# Designing a minibinder for a bacterial SCP orthologue domain

The target was a bacterial SCP orthologue domain-containing protein from Actinomycetota.

Target sequence: MAEAGPDPVAEYVAAQAQSQPVPRRIRAAAVRRLLAELAERAPGRSVEVRIPPDGVVQAVPGPPHRRGTPGAVVEMTPDAFLALALDRATWQQLTAQGAVLASGERADLSQYFPLRRR

Starting binder: QIEIDSSFFAFLQALAELLDDENDDYDEIYDDAKESFEFFLKEYFKSSKGNKKDLKRDKRYLEREFRDFMKDLKKEFEARRKKQ

Folding the sequences together gives this model.
Amino acid sequence: MAEAGPDPVAEYVAAQAQSQPVPRRIRAAAVRRLLAELAERAPGRSVEVRIPPDGVVQAVPGPPHRRGTPGAVVEMTPDAFLALALDRATWQQLTAQGAVLASGERADLSQYFPLRRR
Amino acid sequence: QIEIDSSFFAFLQALAELLDDENDDYDEIYDDAKESFEFFLKEYFKSSKGNKKDLKRDKRYLEREFRDFMKDLKKEFEARRKKQ
Repeated sequence: MAEAGPDPVAEYVAAQAQSQPVPRRIRAAAVRRLLAELAERAPGRSVEVRIPPDGVVQAVPGPPHRRGTPGAVVEMTPDAFLALALDRATWQQLTAQGAVLASGERADLSQYFPLRRR
Repeated sequence: QIEIDSSFFAFLQALAELLDDENDDYDEIYDDAKESFEFFLKEYFKSSKGNKKDLKRDKRYLEREFRDFMKDLKKEFEARRKKQ
């Protein structure tokens, strides 16, 4: 169900448009909202998506990795994740820059992005 | 014996980067880390399928690991402040 309160992604976009460092709380709220949307779009427990320090979700259909080492991991910074989710960079661009650590089967998440259109 | 999920520990170790964020307020660091951990728990268990015993055990384990990690982080924060 859509959240009725303020949209933290819109708050992040507004803060970023002011050409100032975005406060950590505003950035983190946007990251968490978009991580939840990713997990809803690609429900599953086969890939651990890590955006430290803001959040971690399990996503993508496939074999789970509840105990022991995860089968697949995707890790990137909050800024990289937000650029990817908001259609300001592509998966291929970020991967080429070394901005995304993706290892394991099903770790190419390009099909699930962007989460918000420009 | 329960094996620790290495990706969860990697995430917790990345929380130590908050010490490099030039934040002199440990309470703020703790609040940020706690929000991130509570989000992790919410998403981790939202779609969980399994018996209630396993889920309860996993949750208790992760909560304990988070608590212990934050105790160590606090010691690190205090040590860095004394060196300044």

All structures and binding changes described here came from a computational model of the interface, and none was measured.

## The hydrophobic center and its borders

Due to I2L and F39Y, the first candidate's interaction with the target was predicted to be essentially undisturbed, and the starting design was kept. Binder position 2 hardly met the target with either residue. Phe39, in the binder's helix 2, had rested against the target's Arg32, Leu35, Gly55 and Val57, whereas tyrosine kept only Arg32 and Gly55. The binder shifted, losing some helix 1 packing while its Ser6 gained a hydrogen bond to the target's Arg50, so losses and gains may have canceled.

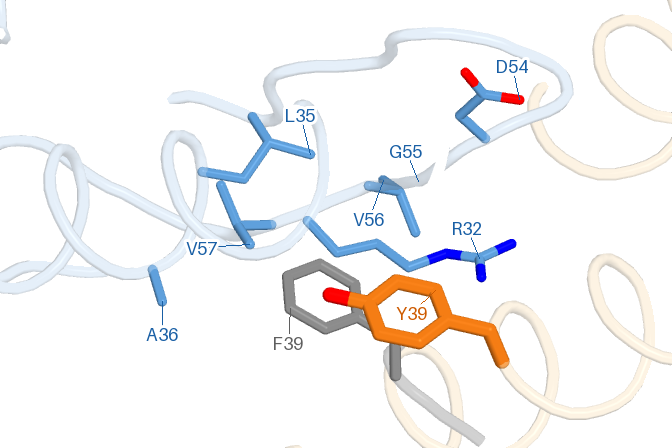
F39Y near the target's Arg32, Leu35, Gly55 and Val57, with the old side chain in gray, the new one in orange and target residues in blue. Here and below, any dashes link polar atoms that lie close in one sampled model; the discussion ignores those that don't recur across predictions.

With A14I, E17F and S36A, the next candidate's predicted affinity was higher, and it became the best design so far. In helix 1, Ala14 had reached only the target's Pro52, but isoleucine also covered Pro53, Gly55 and Val56. Phe17 settled against both prolines, where glutamate had made no lasting contact. In helix 2, Ala36 gave up serine's hydrogen bonding to the target backbone at Pro53 and Asp54, and the binder repositioned. Proline rings offer a nonpolar surface, and covering it probably outweighed that loss.

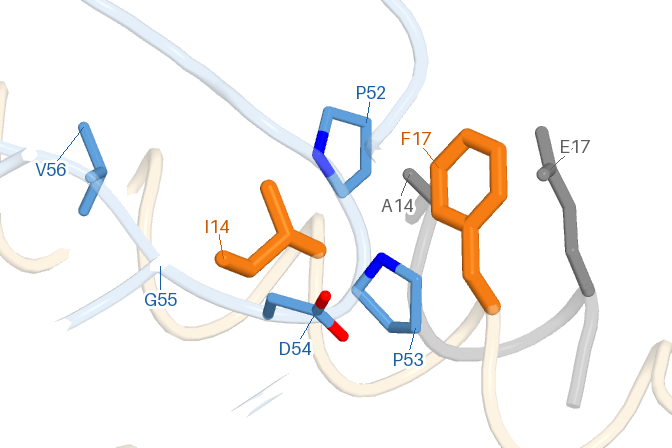
A14I and E17F beside the target's Pro52, Pro53, Gly55 and Val56.

Provided A10R, E22P, D32E and N51S were present, the binder's hold was expected to tighten, and all were carried forward. Ala10 in helix 1 had only grazed the target. Arginine formed a salt bridge with the target's Glu48, lay against Pro70 and hydrogen-bonded to the backbone of Gly68, although it came near the similarly charged Arg50. Binder position 32 moved its salt bridge from the target's Arg24 to Arg32, and loop positions 22 and 51 stayed clear of the interface. The long reach of Arg10 was the likeliest benefit, though it was not tested alone.

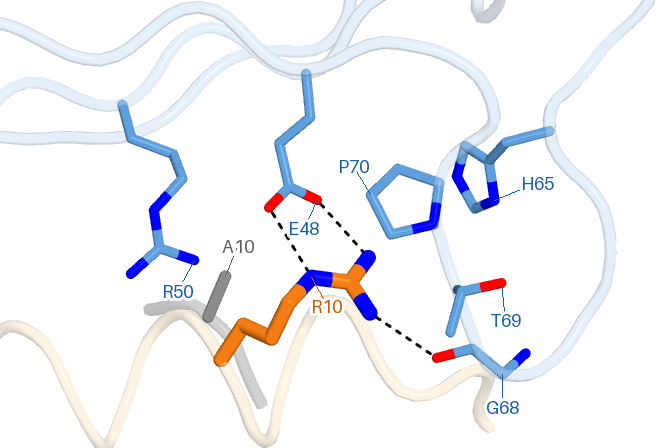
A10R among the target's Glu48, Arg50, Gly68 and Pro70.

The modeled complex suggested that I14L, L15V, F17Y and L18D loosened binding relative to the best design so far, and they were dropped. Of the target residues that Ile14 had covered, Leu14 retained only Pro52. Tyr17 left that proline, and Asp18 largely lost leucine's contact with Pro53, although Val15 picked it up. The binder shifted, and its Arg10 lost the bridge to the target's Glu48. The proline patch appeared to prefer well-fitted nonpolar side chains to a carboxylate.

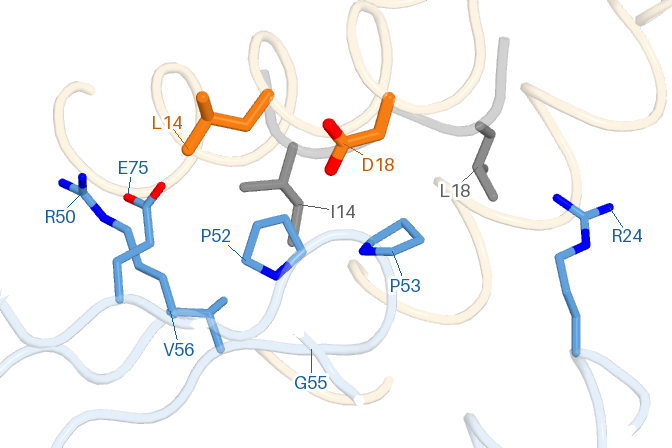
I14L and L18D near the target's Pro52, Pro53, Gly55 and Val56.

Engineered into the best design so far, F8I and E65Q tightened predicted binding and were both retained. Neither position, in helices 1 and 3 respectively, made a stable contact with the target before or after. The binder's Arg10 gained a backbone hydrogen bond with the target's Arg50 and eased away from its charge, but the contacts did not clearly explain the improvement.

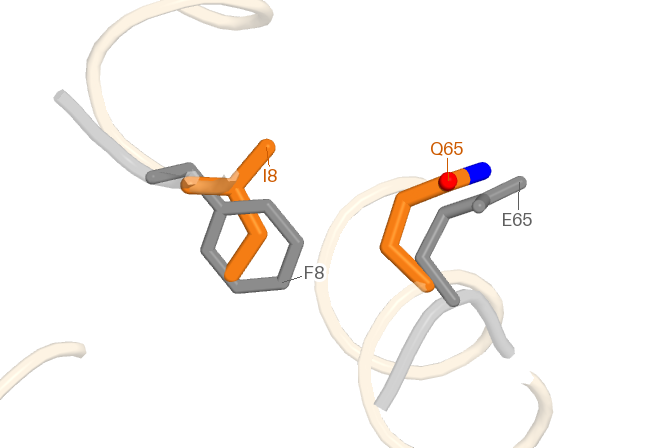
F8I and E65Q, with no target residue close enough to be drawn.

## Helix 2 and the site around the target's Leu35

Due to D24L and F39A, the modeled interaction was severely undermined, and the candidate was discarded. No reliable bound arrangement emerged, so only the earlier contacts could guide interpretation. Leucine could not reproduce the salt bridge from the binder's loop residue Asp24 to the target's Arg24. Alanine's methyl group was probably far too small to replace the Phe39 ring between the target's Leu35 and Val57.

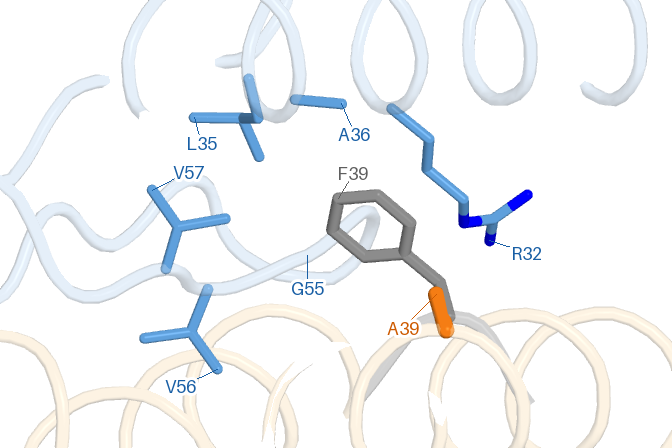
F39A laid onto the earlier design's pose, near the target's Arg32, Leu35 and Val57.

The candidate carrying F11W, E35Y, F39D and K42N had a far lower predicted affinity than the best design so far and was set aside. Its placement on the target was uncertain. Aspartate at binder position 39 would have put a charge into a largely nonpolar site, a plausible cause. Tryptophan might also have crowded the target's Val56, which Phe11 had touched, while binder positions 35 and 42 had contributed little contact.

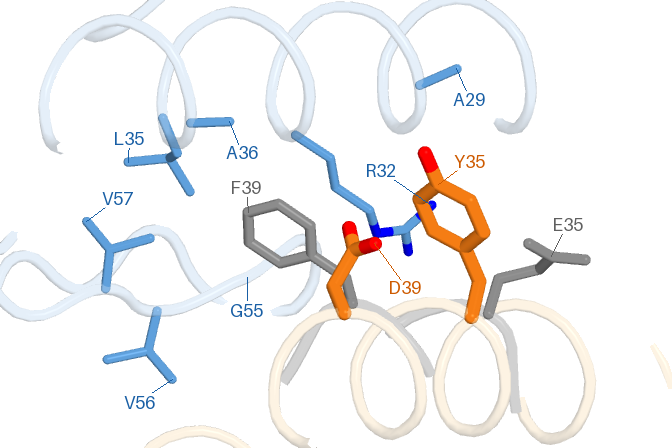
F39D and E35Y laid onto the earlier design's pose, near the target's Arg32, Leu35 and Val57.

With L15F, F39Y, K42A and E43A present, the binder's hold was expected to loosen greatly, and none was kept. Again, the model could not place the binder with confidence. Tyr39 had been tolerated in the first candidate, so it could not simply be blamed. Added bulk at binder position 15 near the target's Pro53, or shortening the Glu43 side chain that had lain against the target's Val57, may have contributed.

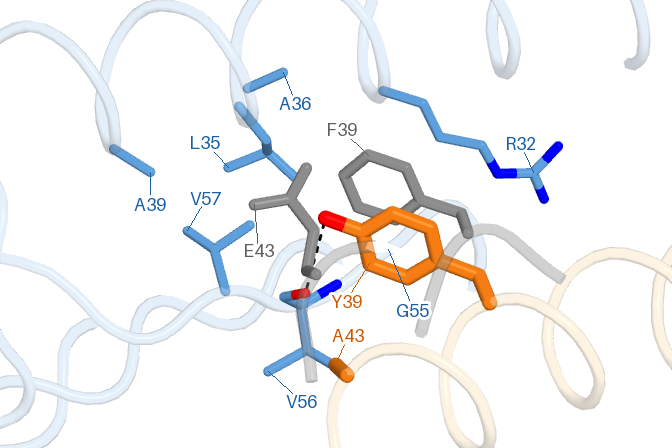
F39Y and E43A near the target's Arg32, Leu35, Ala36 and Val57.

Modeling suggested that E35Q, A36E and F39L loosened binding sharply, leaving the best design so far unchanged. No dependable complex was obtained. The binder's Ala36 had sat close to the target's Pro53 and Asp54, where glutamate could bring both crowding and charge repulsion. Leu39 remained hydrophobic but lacked the broad face of an aromatic ring. These possible effects could not be separated.

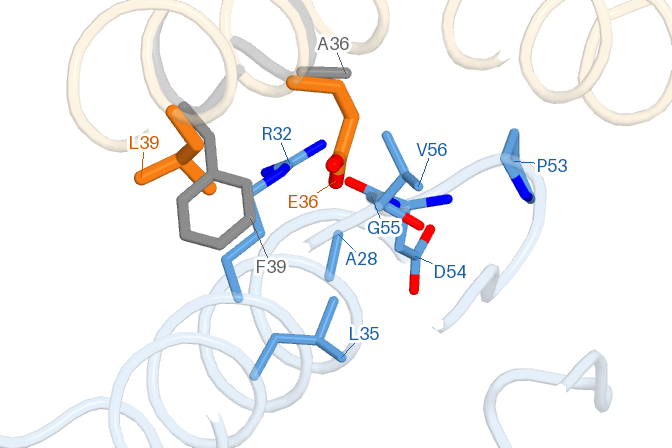
F39L and A36E laid onto the earlier design's pose, near the target's Arg32, Leu35, Pro53 and Asp54.

## The polar rim

Engineered into the best design so far, R10N and D21K weakened predicted binding and were rejected. Asn10 still hydrogen-bonded to the target's Glu48, but it could not form a salt bridge and no longer reached Gly68 or Pro70. In the binder's loop, Asp21 had paired with the target's Arg24, whereas lysine placed a positive charge beside Arg24 and Arg27. Both substitutions worsened the charge match, which probably explained the decline.

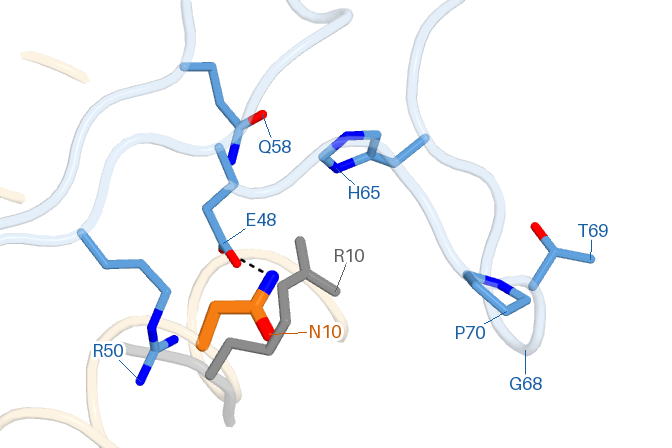
R10N among the target's Glu48, Arg50, Gly68 and Pro70.

Due to D25T and S47F, the predicted interaction was left much as it was, and neither was adopted. These binder positions, in the loop and helix 2 respectively, had no persistent target contact with the old or new residues. The bridge from the binder's Asp21 to the target's Arg24 disappeared at little apparent cost. An added aromatic ring seemed to offer nothing without a surface to cover.

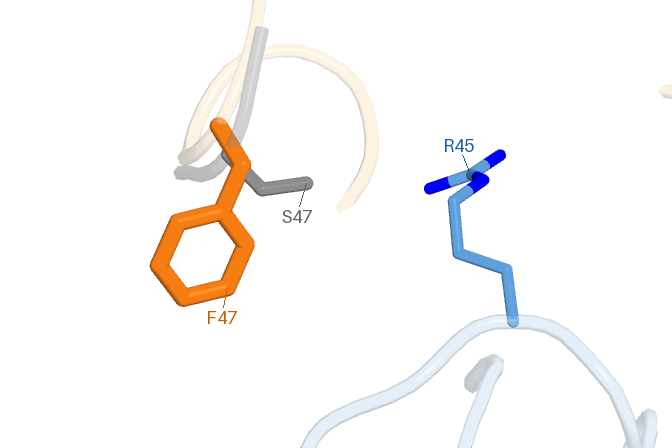
S47F near the target's Arg45.

Seemingly, the candidate with Q1N, D24L, K34N and E43Q had a higher computed affinity, and it became the best design so far. Leu24 lay against the target's Arg24 in place of a salt bridge, and Gln43 preserved the contact with the target's Val57 while shedding a charge. Binder positions 1 and 34 stayed out of contact, and Ser47 gained a hydrogen bond to the target's Arg45. No single substitution could be credited, but the tolerance of Leu24 here pointed to F39A as the likelier problem in their earlier pairing.

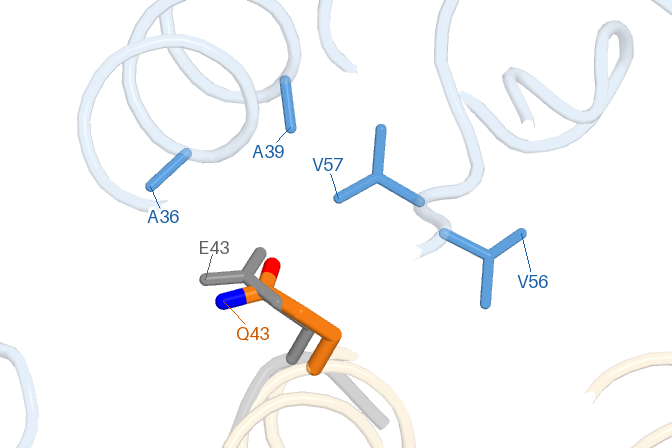
E43Q beside the target's Ala36, Ala39, Val56 and Val57.

## Helix 1 and the surface around the target's Glu48

Provided I2M, R10F, E32K and A36S were present, the hold was predicted to loosen drastically, and the candidate was dropped. The model found no trustworthy binding position. Phe10 could supply neither arginine's salt bridge nor its side-chain hydrogen bonds. The binder's Glu32 had by now paired with the target's Arg24, which lysine would be expected to repel. Position 2 was peripheral and Ser36 merely restored the starting residue, so the charge changes were the stronger suspects.

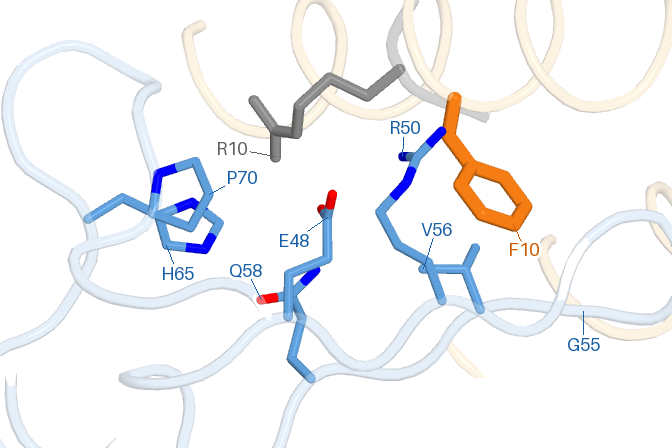
R10F laid onto the earlier design's pose, near the target's Glu48, Arg50 and Pro70.

The modeled complex suggested that E3F, R10E and F39M loosened binding markedly, and they were not retained. Phe3 gained contact with the target's His65. Glu10 bridged to the target's Arg50, but faced the like charge of Glu48 and lost Gly68 and Pro70. Met39 kept the target's Arg32 and Leu35 without reaching Gly55 or Val57. The new contacts apparently could not compensate for disturbing both anchoring sites.

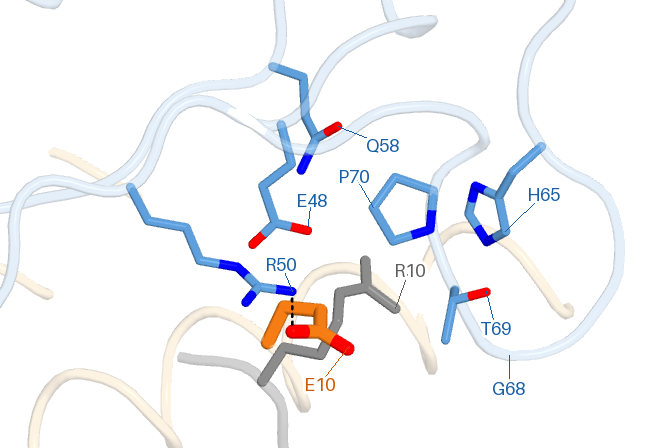
R10E among the target's Glu48, Arg50, Gly68 and Pro70.

Engineered into the best design so far, E3Q, L18R, L24M and K42R greatly weakened predicted binding and were discarded. Gln3 gained a hydrogen bond to the target's His65. However, Arg18 only brushed the target's Pro53, Met24 left its Arg24, and Arg42 lost the salt bridge that lysine had made with the target's Glu3. The binder's unchanged Arg10 also came away from the target's Glu48, suggesting that substitutions elsewhere could unseat this anchor.

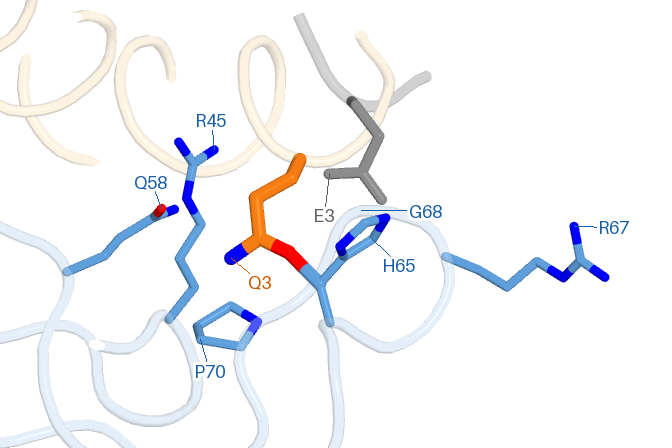
E3Q near the target's Gln58, His65 and Arg67.

Due to R10Y, L24Q and Q43I, the modeled interaction was strongly undermined, and the best design so far stood. Tyr10 rested against the target's Arg50 but abandoned Glu48, Gly68 and Pro70. Gln24 lost contact with the target's Arg24, while Ile43 added the target's Ala36 to its contact with Val57. That extra nonpolar packing probably could not replace arginine's polar network.

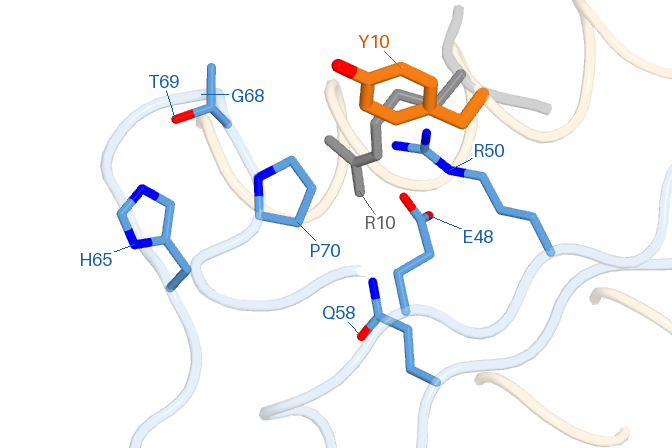
R10Y among the target's Glu48, Arg50, Gly68 and Pro70.

## The complete interface

The best design overall came from the twelfth candidate and combined A14I, E17F, S36A, A10R, E22P, D32E, N51S, F8I, E65Q, Q1N, D24L, K34N and E43Q. It was predicted to bind far better than the starting design, with a confidently modeled interface.

Final binder: NIEIDSSIFRFLQILAFLLDDPNLDYDEIYDEANEAFEFFLKQYFKSSKGSKKDLKRDKRYLERQFRDFMKDLKKEFEARRKKQ

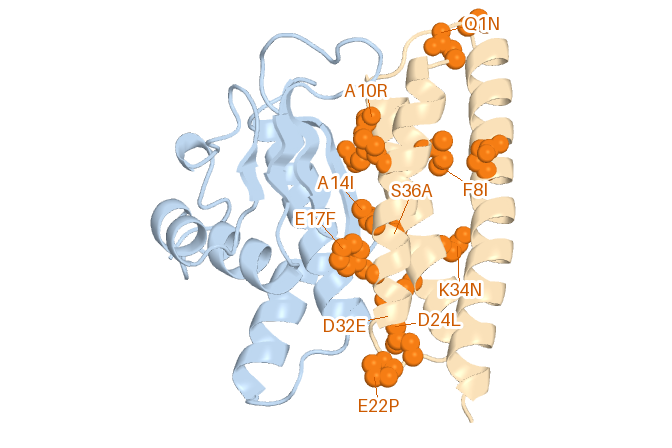
The whole final complex, with the target in pale blue, the binder in pale orange and side chains that differ from the start as orange spheres.

The predictions favored a nonpolar center with complementary charges around it, although substitutions were always tested in groups. Binder position 39 did best with an aromatic ring spanning the target's Arg32, Leu35, Gly55 and Val57: phenylalanine fitted, and tyrosine was tolerated once. Ile14, Phe17 and Leu18 suited the target's Pro52 and Pro53. Position 10 favored arginine, which reached the target's Glu48, Gly68 and Pro70 together.

At the rim, the favored design set acidic residues at positions 21, 32 and 35 against the target's Arg24, Arg25 and Arg32, and Lys42 against its Glu3. It kept position 36 small, and placed Leu24 on the target's Arg24 and Gln43 on its Val57. The predictions argued against nonaromatic residues at binder position 39, replacing Arg10, a charge at position 18 beside the prolines, and lysine at position 21 or 32 facing the target's arginines.